# Tuning a nanobody against an ArcR family regulator

The target is an ArcR family transcriptional regulator from Lactobacillus.

Target sequence: MHNPEQCLSKVEIFKTLPHEIKEKLVSTSKHQQHYHAGSLIKRADEDSGLIVIDQGKAKVFSLDEDGNEVVLNILKMGEIEGEGELFGESKTNTWIEALEETAVCSIDRDKFQNFLQDNPGVAIKLLNNFGEKIVQIQRHEVLKSAFSAKERIWEYLKDQSIAQGQKEIILTLKKKDLAAYLGISAETFSRQLKVLEKEGRLKVKGRKIELKEKSV

Starting nanobody, numbered sequentially along the chain: QVQLQESGGGLVQAGGSLRLSCAASGRTDSVKTMGWFRQAPGKEREFVAAINLSDGKTKYVDSVKGRFTISRDNSKNTVYLEMNSLKPEDTAVYYCGAVNSSPSNIIPRRLFEYWGQGTQVTVSS

Computed backbone of the complex, before any changes:
Amino acid sequence: MHNPEQCLSKVEIFKTLPHEIKEKLVSTSKHQQHYHAGSLIKRADEDSGLIVIDQGKAKVFSLDEDGNEVVLNILKMGEIEGEGELFGESKTNTWIEALEETAVCSIDRDKFQNFLQDNPGVAIKLLNNFGEKIVQIQRHEVLKSAFSAKERIWEYLKDQSIAQGQKEIILTLKKKDLAAYLGISAETFSRQLKVLEKEGRLKVKGRKIELKEKSV
Amino acid sequence: QVQLQESGGGLVQAGGSLRLSCAASGRTDSVKTMGWFRQAPGKEREFVAAINLSDGKTKYVDSVKGRFTISRDNSKNTVYLEMNSLKPEDTAVYYCGAVNSSPSNIIPRRLFEYWGQGTQVTVSS
Repeated sequence: MHNPEQCLSKVEIFKTLPHEIKEKLVSTSKHQQHYHAGSLIKRADEDSGLIVIDQGKAKVFSLDEDGNEVVLNILKMGEIEGEGELFGESKTNTWIEALEETAVCSIDRDKFQNFLQDNPGVAIKLLNNFGEKIVQIQRHEVLKSAFSAKERIWEYLKDQSIAQGQKEIILTLKKKDLAAYLGISAETFSRQLKVLEKEGRLKVKGRKIELKEKSV
Repeated sequence: QVQLQESGGGLVQAGGSLRLSCAASGRTDSVKTMGWFRQAPGKEREFVAAINLSDGKTKYVDSVKGRFTISRDNSKNTVYLEMNSLKPEDTAVYYCGAVNSSPSNIIPRRLFEYWGQGTQVTVSS
């Protein structure tokens, strides 16, 4: 977890770069840092450059007018954040908080921009990554705007089942963070999870949830 | 890099008034929100009031609305808490807090970045 090349090699768009180009990219990175659960990796007004999750998990969030958290994204190993801020974008008014023991590496904004000027093939890969993120954000917005609380939970659990490759899902987020990600209260999350269980769509076993695909 | 210094605490009789000040120094041009929290003996530190230094919007906990007023001076590096109609339950150590974020609505205590040492307010019956 201390090797910048190992950290950057976990990122899909950097993974296939030739060794010489990876070495140049590594030279632009800052020292790896470690964060305990609940620690802030990035504050809303910081210029953090590009952040890479080497190990662990983090949430990206903002605040509404009442100071309630609005969770915008969950970052896992190999995922990056800060692409929008790299290219002259205004600060996004977001925080990044570690959800567990988390190691990150970061790449200085100006050094990364200079690296991209010298390596336009990497810039194209980054643009493709932006395209994928835009699609993901659009899907998340549709879920929150067009689905009931119950169906938001169900769709999330189905996505987790696919991602984990099994019907029995291990929840790795606290209820409060998952509820904030789905745009509902923790109380609503708990209530609707029980409704789904009563409907026979799933069974709750502590921190595990087993999906039951029922025909009608 | 931001230092906060509270002043104006003291002993006052119920129904009285006090004015707290919080002066910010250091790299203050990035400070976007300042606020007051208080901690009574045996209780957790609780939000009292906050002001956004960009647009002047304020927020108050319900128990102090109409009695307390948060304001700032022309420099925008000093905030005041005018406390009127003080009650014994207002007795606490009052802390000034500051945060560099851009949002006007920073209320969660854990997101405040800088804190003063606190000033004691004691309201006698």

All structures and outcomes here are computed predictions, with no experiment behind them.

## Round 1

In the binder's CDR3, Asn105 grazes target Glu65, while Arg110 forms salt bridges with target Glu69 and Glu97 near the like-charged Lys59. What happens with Asn105 to Asp and Arg110 to Gly?

Prediction: The variant underperforms the starting design badly in silico, with no reliable binding pose. Losing the salt bridges probably outweighs any relief from repulsion, though Asp105 may also be unwelcome beside a glutamate.

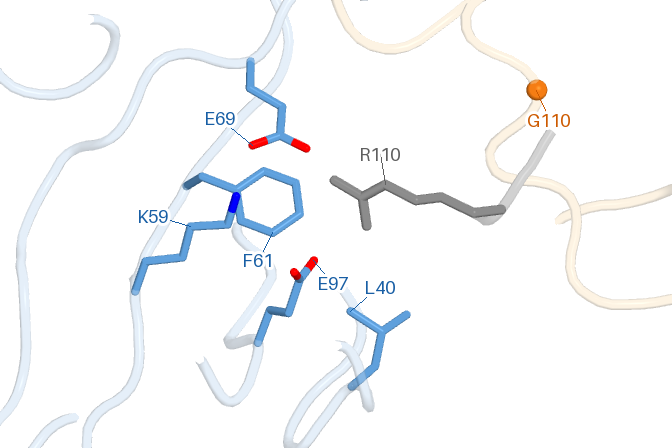
Arg110 to Gly near target Lys59, Glu69 and Glu97, with the old side chain gray, the new orange and target residues blue. Here and below, any dashes link polar atoms that lie close in one sampled model; only those that persist from model to model count as bonds in the text.

## Round 2

Binder Ser30 in CDR1 brushes target Asp45. In CDR3, Ser101 rests on target Trp95, and Pro103 on target Asn93 and Trp95. How do Ser30 to Arg, Ser101 to Val and Pro103 to Asn fare?

Prediction: Together they are predicted to boost binding, and the variant becomes the current lead. Arg30 still only brushes Asp45, Val101 lies against Trp95, and Asn103 keeps just Asn93. Valine may suit the indole ring better than polar serine, but no mutation is tested alone.

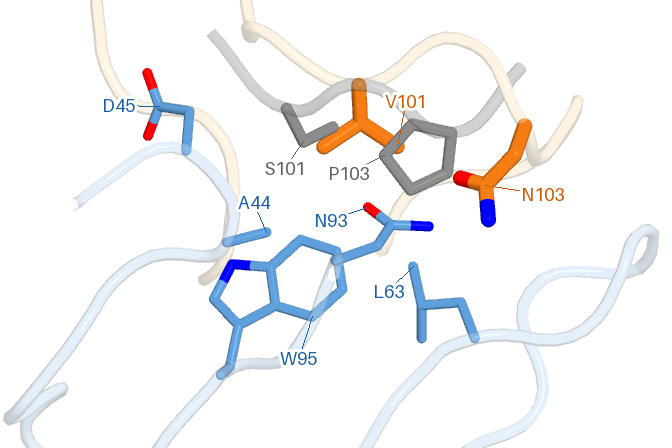
Pro103 to Asn and Ser101 to Val near target Asn93 and Trp95.

## Round 3

In CDR3, Asn100 hydrogen-bonds to target Asp45, Ile106 lies against target Asp66, and Glu113 against target Arg43. What follows from Asn100 to Tyr, Ile106 to Leu and Glu113 to Tyr?

Prediction: The set is predicted to diminish binding sharply, and no dependable complex emerges. Two bulky rings may crowd the target's Arg43 to Asp45 loop.

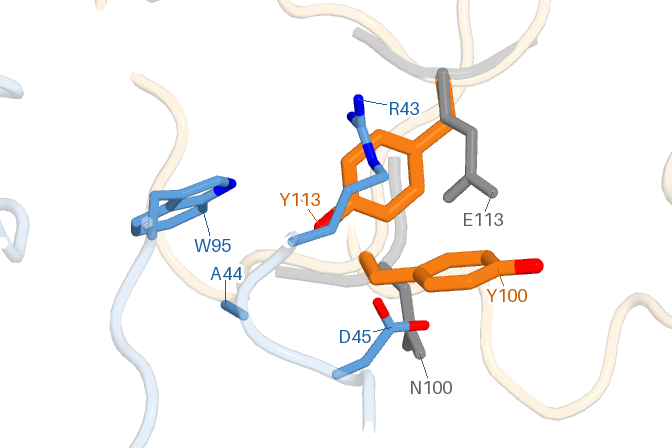
Glu113 to Tyr and Asn100 to Tyr near target Arg43 and Asp45.

## Round 4

Binder Ile106, Pro108 and Glu113 touch target Asp66, Leu63 and Arg43, respectively. What do Ile106 to Thr, Pro108 to His and Glu113 to Asp do?

Prediction: This variant greatly underperforms in silico and cannot be placed with confidence. Replacing two nonpolar residues, including a rigid proline, may unsettle CDR3, though individual effects are unresolved.

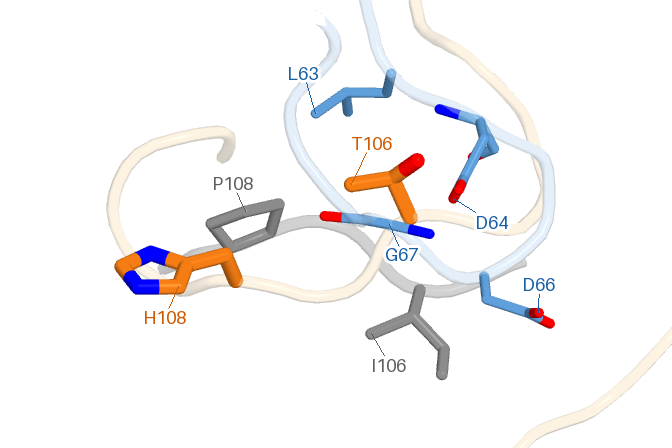
Ile106 to Thr and Pro108 to His near target Leu63 and Asp66.

## Round 5

Leu111 in CDR3 nestles among target Leu40, Phe61, Leu63 and Trp95, its backbone hydrogen-bonded to Arg43. Binder Arg30 grazes target Asp45, and Ile106 meets target Asp66. What comes of Arg30 to Lys, Ile106 to Val and Leu111 to Tyr?

Prediction: They are predicted to diminish binding severely, leaving the pose uncertain. Tyrosine may need room that this combination cannot provide, or the other two mutations may contribute.

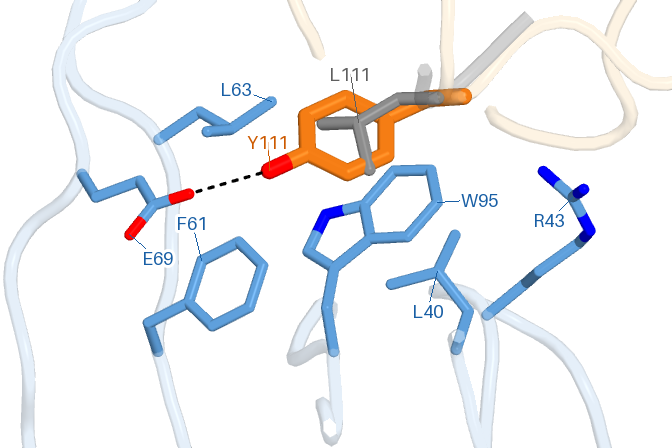
Leu111 to Tyr among target Leu40, Phe61, Leu63 and Trp95.

## Round 6

Binder Arg110 pairs with target Glu69 and Glu97, and binder Phe112 skims target Arg43. How does the design respond to Arg110 to His and Phe112 to Leu?

Prediction: It underperforms heavily in silico, without a credible pose. Histidine, shorter and mostly neutral, probably cannot sustain the salt bridges.

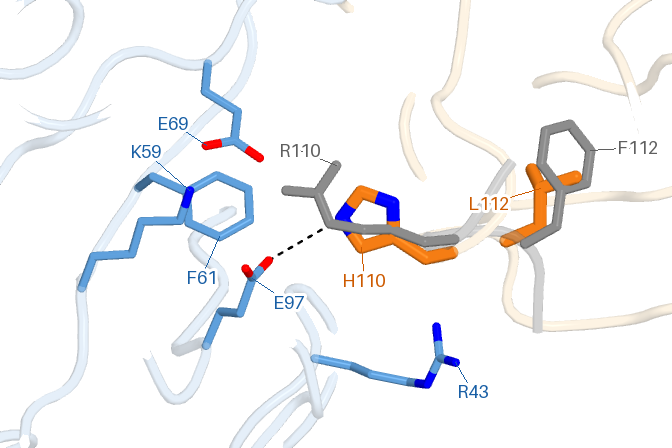
Arg110 to His and Phe112 to Leu near target Arg43, Glu69 and Glu97.

## Round 7

Binder Leu111 occupies the target's hydrophobic patch, and binder Glu113 leans on target Arg43. What is the effect of Leu111 to Tyr with Glu113 to Asp?

Prediction: Modelled binding is essentially unchanged, so the current lead stays. In a shifted pose, Tyr111 loses target Leu40 and Arg43 but hydrogen-bonds to Glu69 and Trp95. Asp113 bonds to the backbone of target Ala44 and Asp45. Gains and losses across the interface appear to cancel.

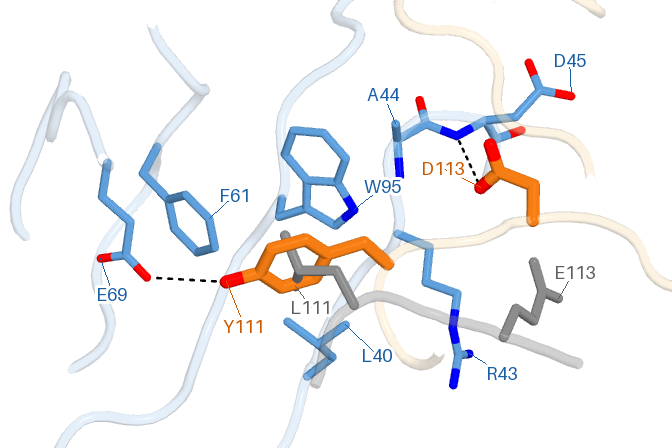
Leu111 to Tyr and Glu113 to Asp near target Asp45, Phe61, Glu69 and Trp95.

## Round 8

Target Arg43 touches binder Phe112 lightly and binder Glu113 more fully. What about Phe112 to Tyr with Glu113 to Asp?

Prediction: The pair outperforms the current lead in silico and is carried forward. Asp113 forms a salt bridge with Arg43, while Tyr112 has no lasting contact. Binder Ser102, Asn103 and Asn105 gain hydrogen bonds as Asn100 loses its own. The shorter acid may position its charge better.

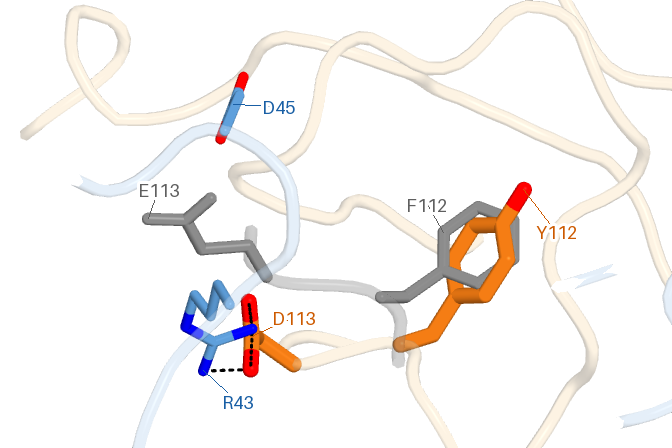
Glu113 to Asp and Phe112 to Tyr near target Arg43 and Asp45.

## Round 9

Thr33 in CDR1 and Asp55 in CDR2 make no stable target contact, and Val99 in CDR3 just reaches target Arg43. How do Thr33 to Asn, Asp55 to Lys and Val99 to Ile affect binding?

Prediction: The trio is predicted to boost binding and joins the current lead. Only Ile99 touches the target, faintly, at Trp95, so direct contacts do not explain the gain. A shift in pose may: binder Arg30 now forms a salt bridge with target Asp45 and Asn100 regains its bond there, although the hydrogen bonds gained in round 8 disappear.

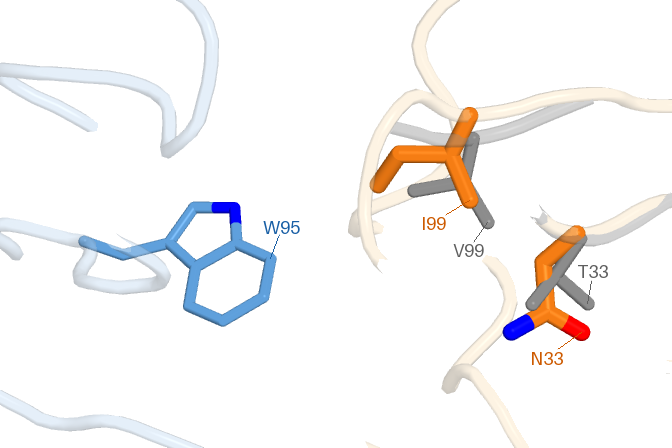
Val99 to Ile and Thr33 to Asn, shown with target Trp95.

## Round 10

Binder Asn100 hydrogen-bonds to target Asp45, while binder Pro108 and, marginally, Ile107 meet target Leu63. What results from Asn100 to Arg, Ile107 to Val and Pro108 to Leu?

Prediction: In silico, the variant underperforms by a wide margin and has no trustworthy pose. Arginine may be too long despite its complementary charge, and losing proline may loosen the loop.

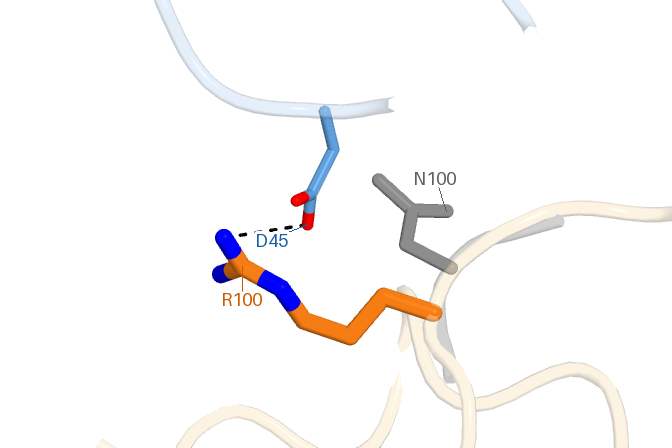
Asn100 to Arg beside target Asp45.

## Round 11

Ser104 in CDR3 hydrogen-bonds to the backbone of target Asp64, Glu65 and Gly67. Binder Arg30 pairs with target Asp45, and Pro108 rests on target Leu63. Where do Arg30 to Pro, Ser104 to Arg and Pro108 to Gly take the design?

Prediction: They are predicted to diminish binding greatly, and the complex cannot be modelled reliably. Disturbing a salt bridge, a snug polar contact and a rigid residue together is probably too much.

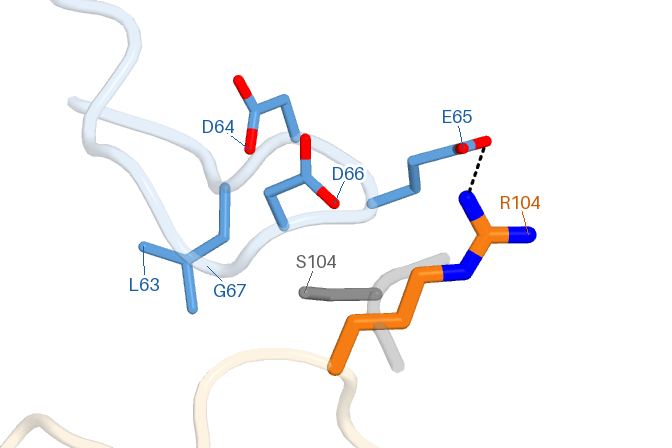
Ser104 to Arg beside target Leu63 through Gly67.

## Round 12

Binder Val101 sits on target Trp95, Ser104 grips the target's Asp64 to Gly67 turn, and Asn105 shares a backbone hydrogen bond with target Glu65. How do Val101 to Thr, Ser104 to Tyr and Asn105 to Leu compare?

Prediction: The variant underperforms in silico. Thr101 only grazes target Asn93 and Trp95, and Leu105 loses contact. Tyr104 reaches target Leu63, Trp95 and the Asn93 backbone, which apparently fails to repay the bonds lost at the turn.

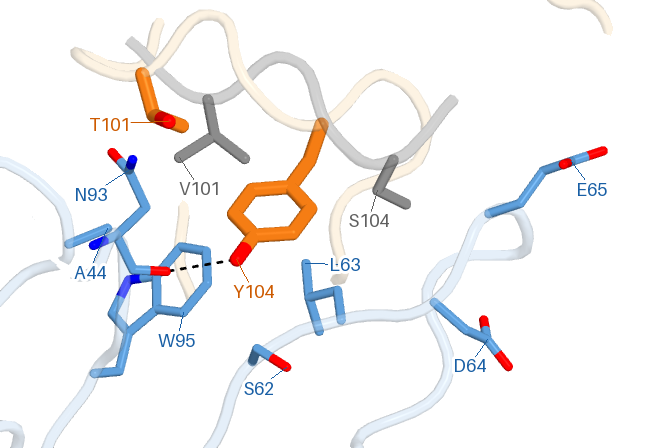
Ser104 to Tyr and Val101 to Thr near target Leu63, Asn93 and Trp95.

## Round 13

Binder Ser104 and Asn105 hold that same turn, with Pro108 against target Leu63. What happens with Ser104 to Arg, Asn105 to Ile and Pro108 to Ala?

Prediction: These mutations are predicted to diminish binding steeply. Arg104 bonds to the target's Leu63 backbone, Ile105 meets target Asp66, and Ala108 loses touch. Binder Lys57 gains a salt bridge with Asp66, but serine's hydrogen bonds and proline's packing probably matter more.

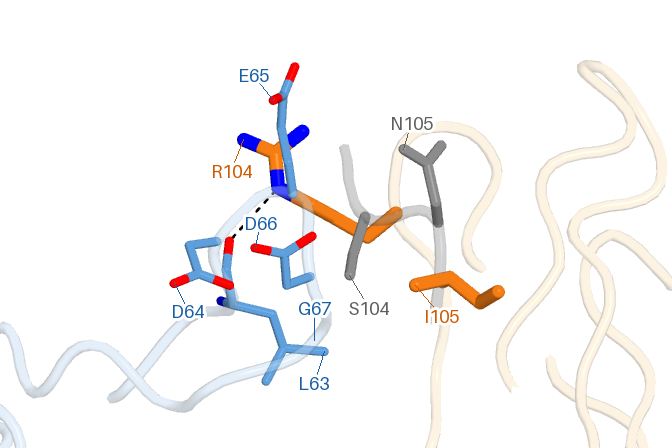
Ser104 to Arg and Asn105 to Ile near target Leu63, Asp64 and Asp66.

## Round 14

Binder Asn103 bonds to the target's Leu63 backbone, and binder Asp113 pairs with target Arg43 near Asp45. What do Asn103 to Pro and Asp113 to Glu, both returns to starting residues, bring?

Prediction: The result strongly underperforms in silico. Pro103 touches target Gly67, Glu113 bonds to the target backbone but lacks the salt bridge, and binder Ser104 and Asn105 lose part of their grip. Either mutation could be responsible.

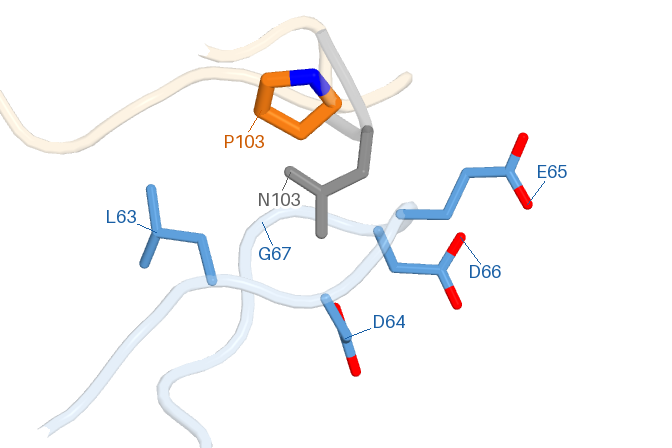
Asn103 to Pro beside target Leu63 through Gly67.

## Round 15

Ser102 in CDR3 has no persistent partner, whereas Arg110 bridges target Glu69 and Glu97. How do Ser102 to Pro and Arg110 to Gln fare?

Prediction: The pair is predicted to diminish binding drastically. Pro102 brushes target Asn93, and Gln110 makes only a backbone hydrogen bond to target Arg43. As with glycine and histidine, the missing charge is the likely cause.

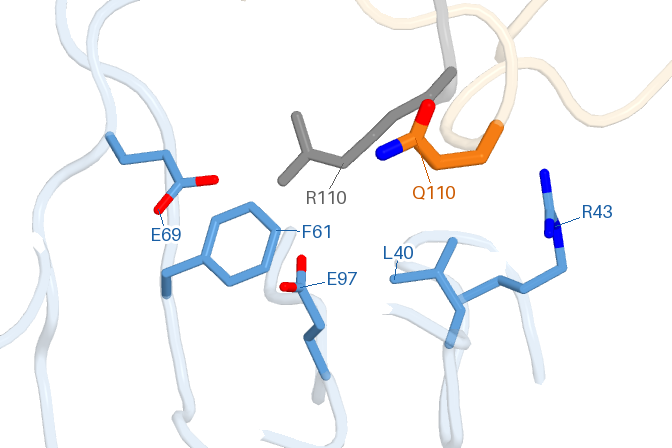
Arg110 to Gln near target Arg43, Glu69 and Glu97.

## Round 16

Asn52 in CDR2 lacks a steady contact, binder Asn103 bonds to target Leu63, and binder Tyr112 skims target Arg43. What follows from Asn52 to Arg, Asn103 to Gly and Tyr112 to Phe?

Prediction: This design underperforms severely in silico. Arg52 finds no partner, Gly103 merely grazes target Asp64 and Glu65, and Phe112 gains a backbone bond to Arg43. Glycine may cost rigidity as well as a hydrogen bond, though the contacts hardly explain so large a drop.

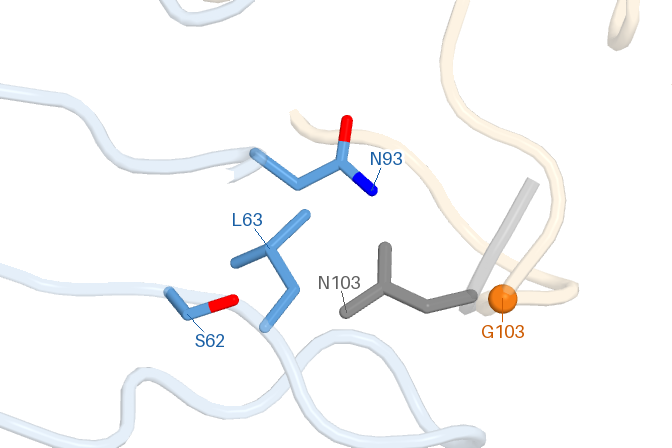
Asn103 to Gly near target Ser62, Leu63 and Asn93.

## What the target wants

The best design comes from round 9 and far outperforms the start in silico, with moderate confidence in its modelled interface. It carries Ser30 to Arg, Thr33 to Asn, Asp55 to Lys, Val99 to Ile, Ser101 to Val, Pro103 to Asn, Phe112 to Tyr and Glu113 to Asp.

Final sequence: QVQLQESGGGLVQAGGSLRLSCAASGRTDRVKNMGWFRQAPGKEREFVAAINLSKGKTKYVDSVKGRFTISRDNSKNTVYLEMNSLKPEDTAVYYCGAINVSNSNIIPRRLYDYWGQGTQVTVSS

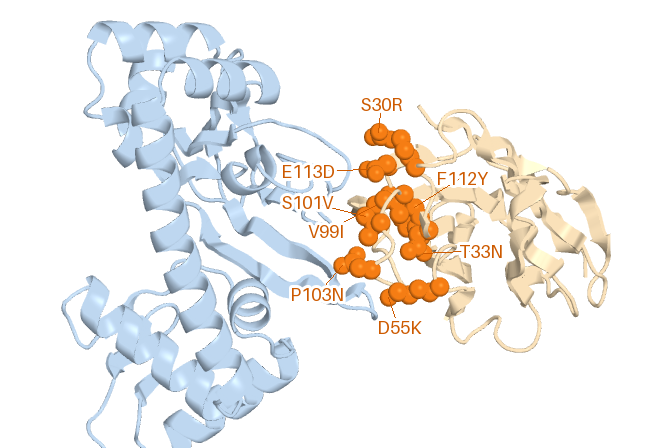
The final complex, with the target pale blue, the binder pale orange and side chains that differ from the start as orange spheres.

CDR3 carries most of the interface, though each position's role is inferred from mutations made in groups. The predictions favor matched charges: binder Arg110 for target Glu69 and Glu97, Asp113 for target Arg43, and Arg30 in CDR1 for target Asp45.

They also favor compact nonpolar side chains, with binder Leu111 in the hydrophobic patch, Val101 on target Trp95 and Pro108 on target Leu63. Tyrosine at 111 at best breaks even. Small polar residues suit the target's loops: binder Asn100 at target Asp45, and Asn103, Ser104 and Asn105 along the target backbone from Leu63 to Gly67.

The predictions disfavor removing the binder's charge at 110, adding bulk at 100 or 104, and replacing Pro108.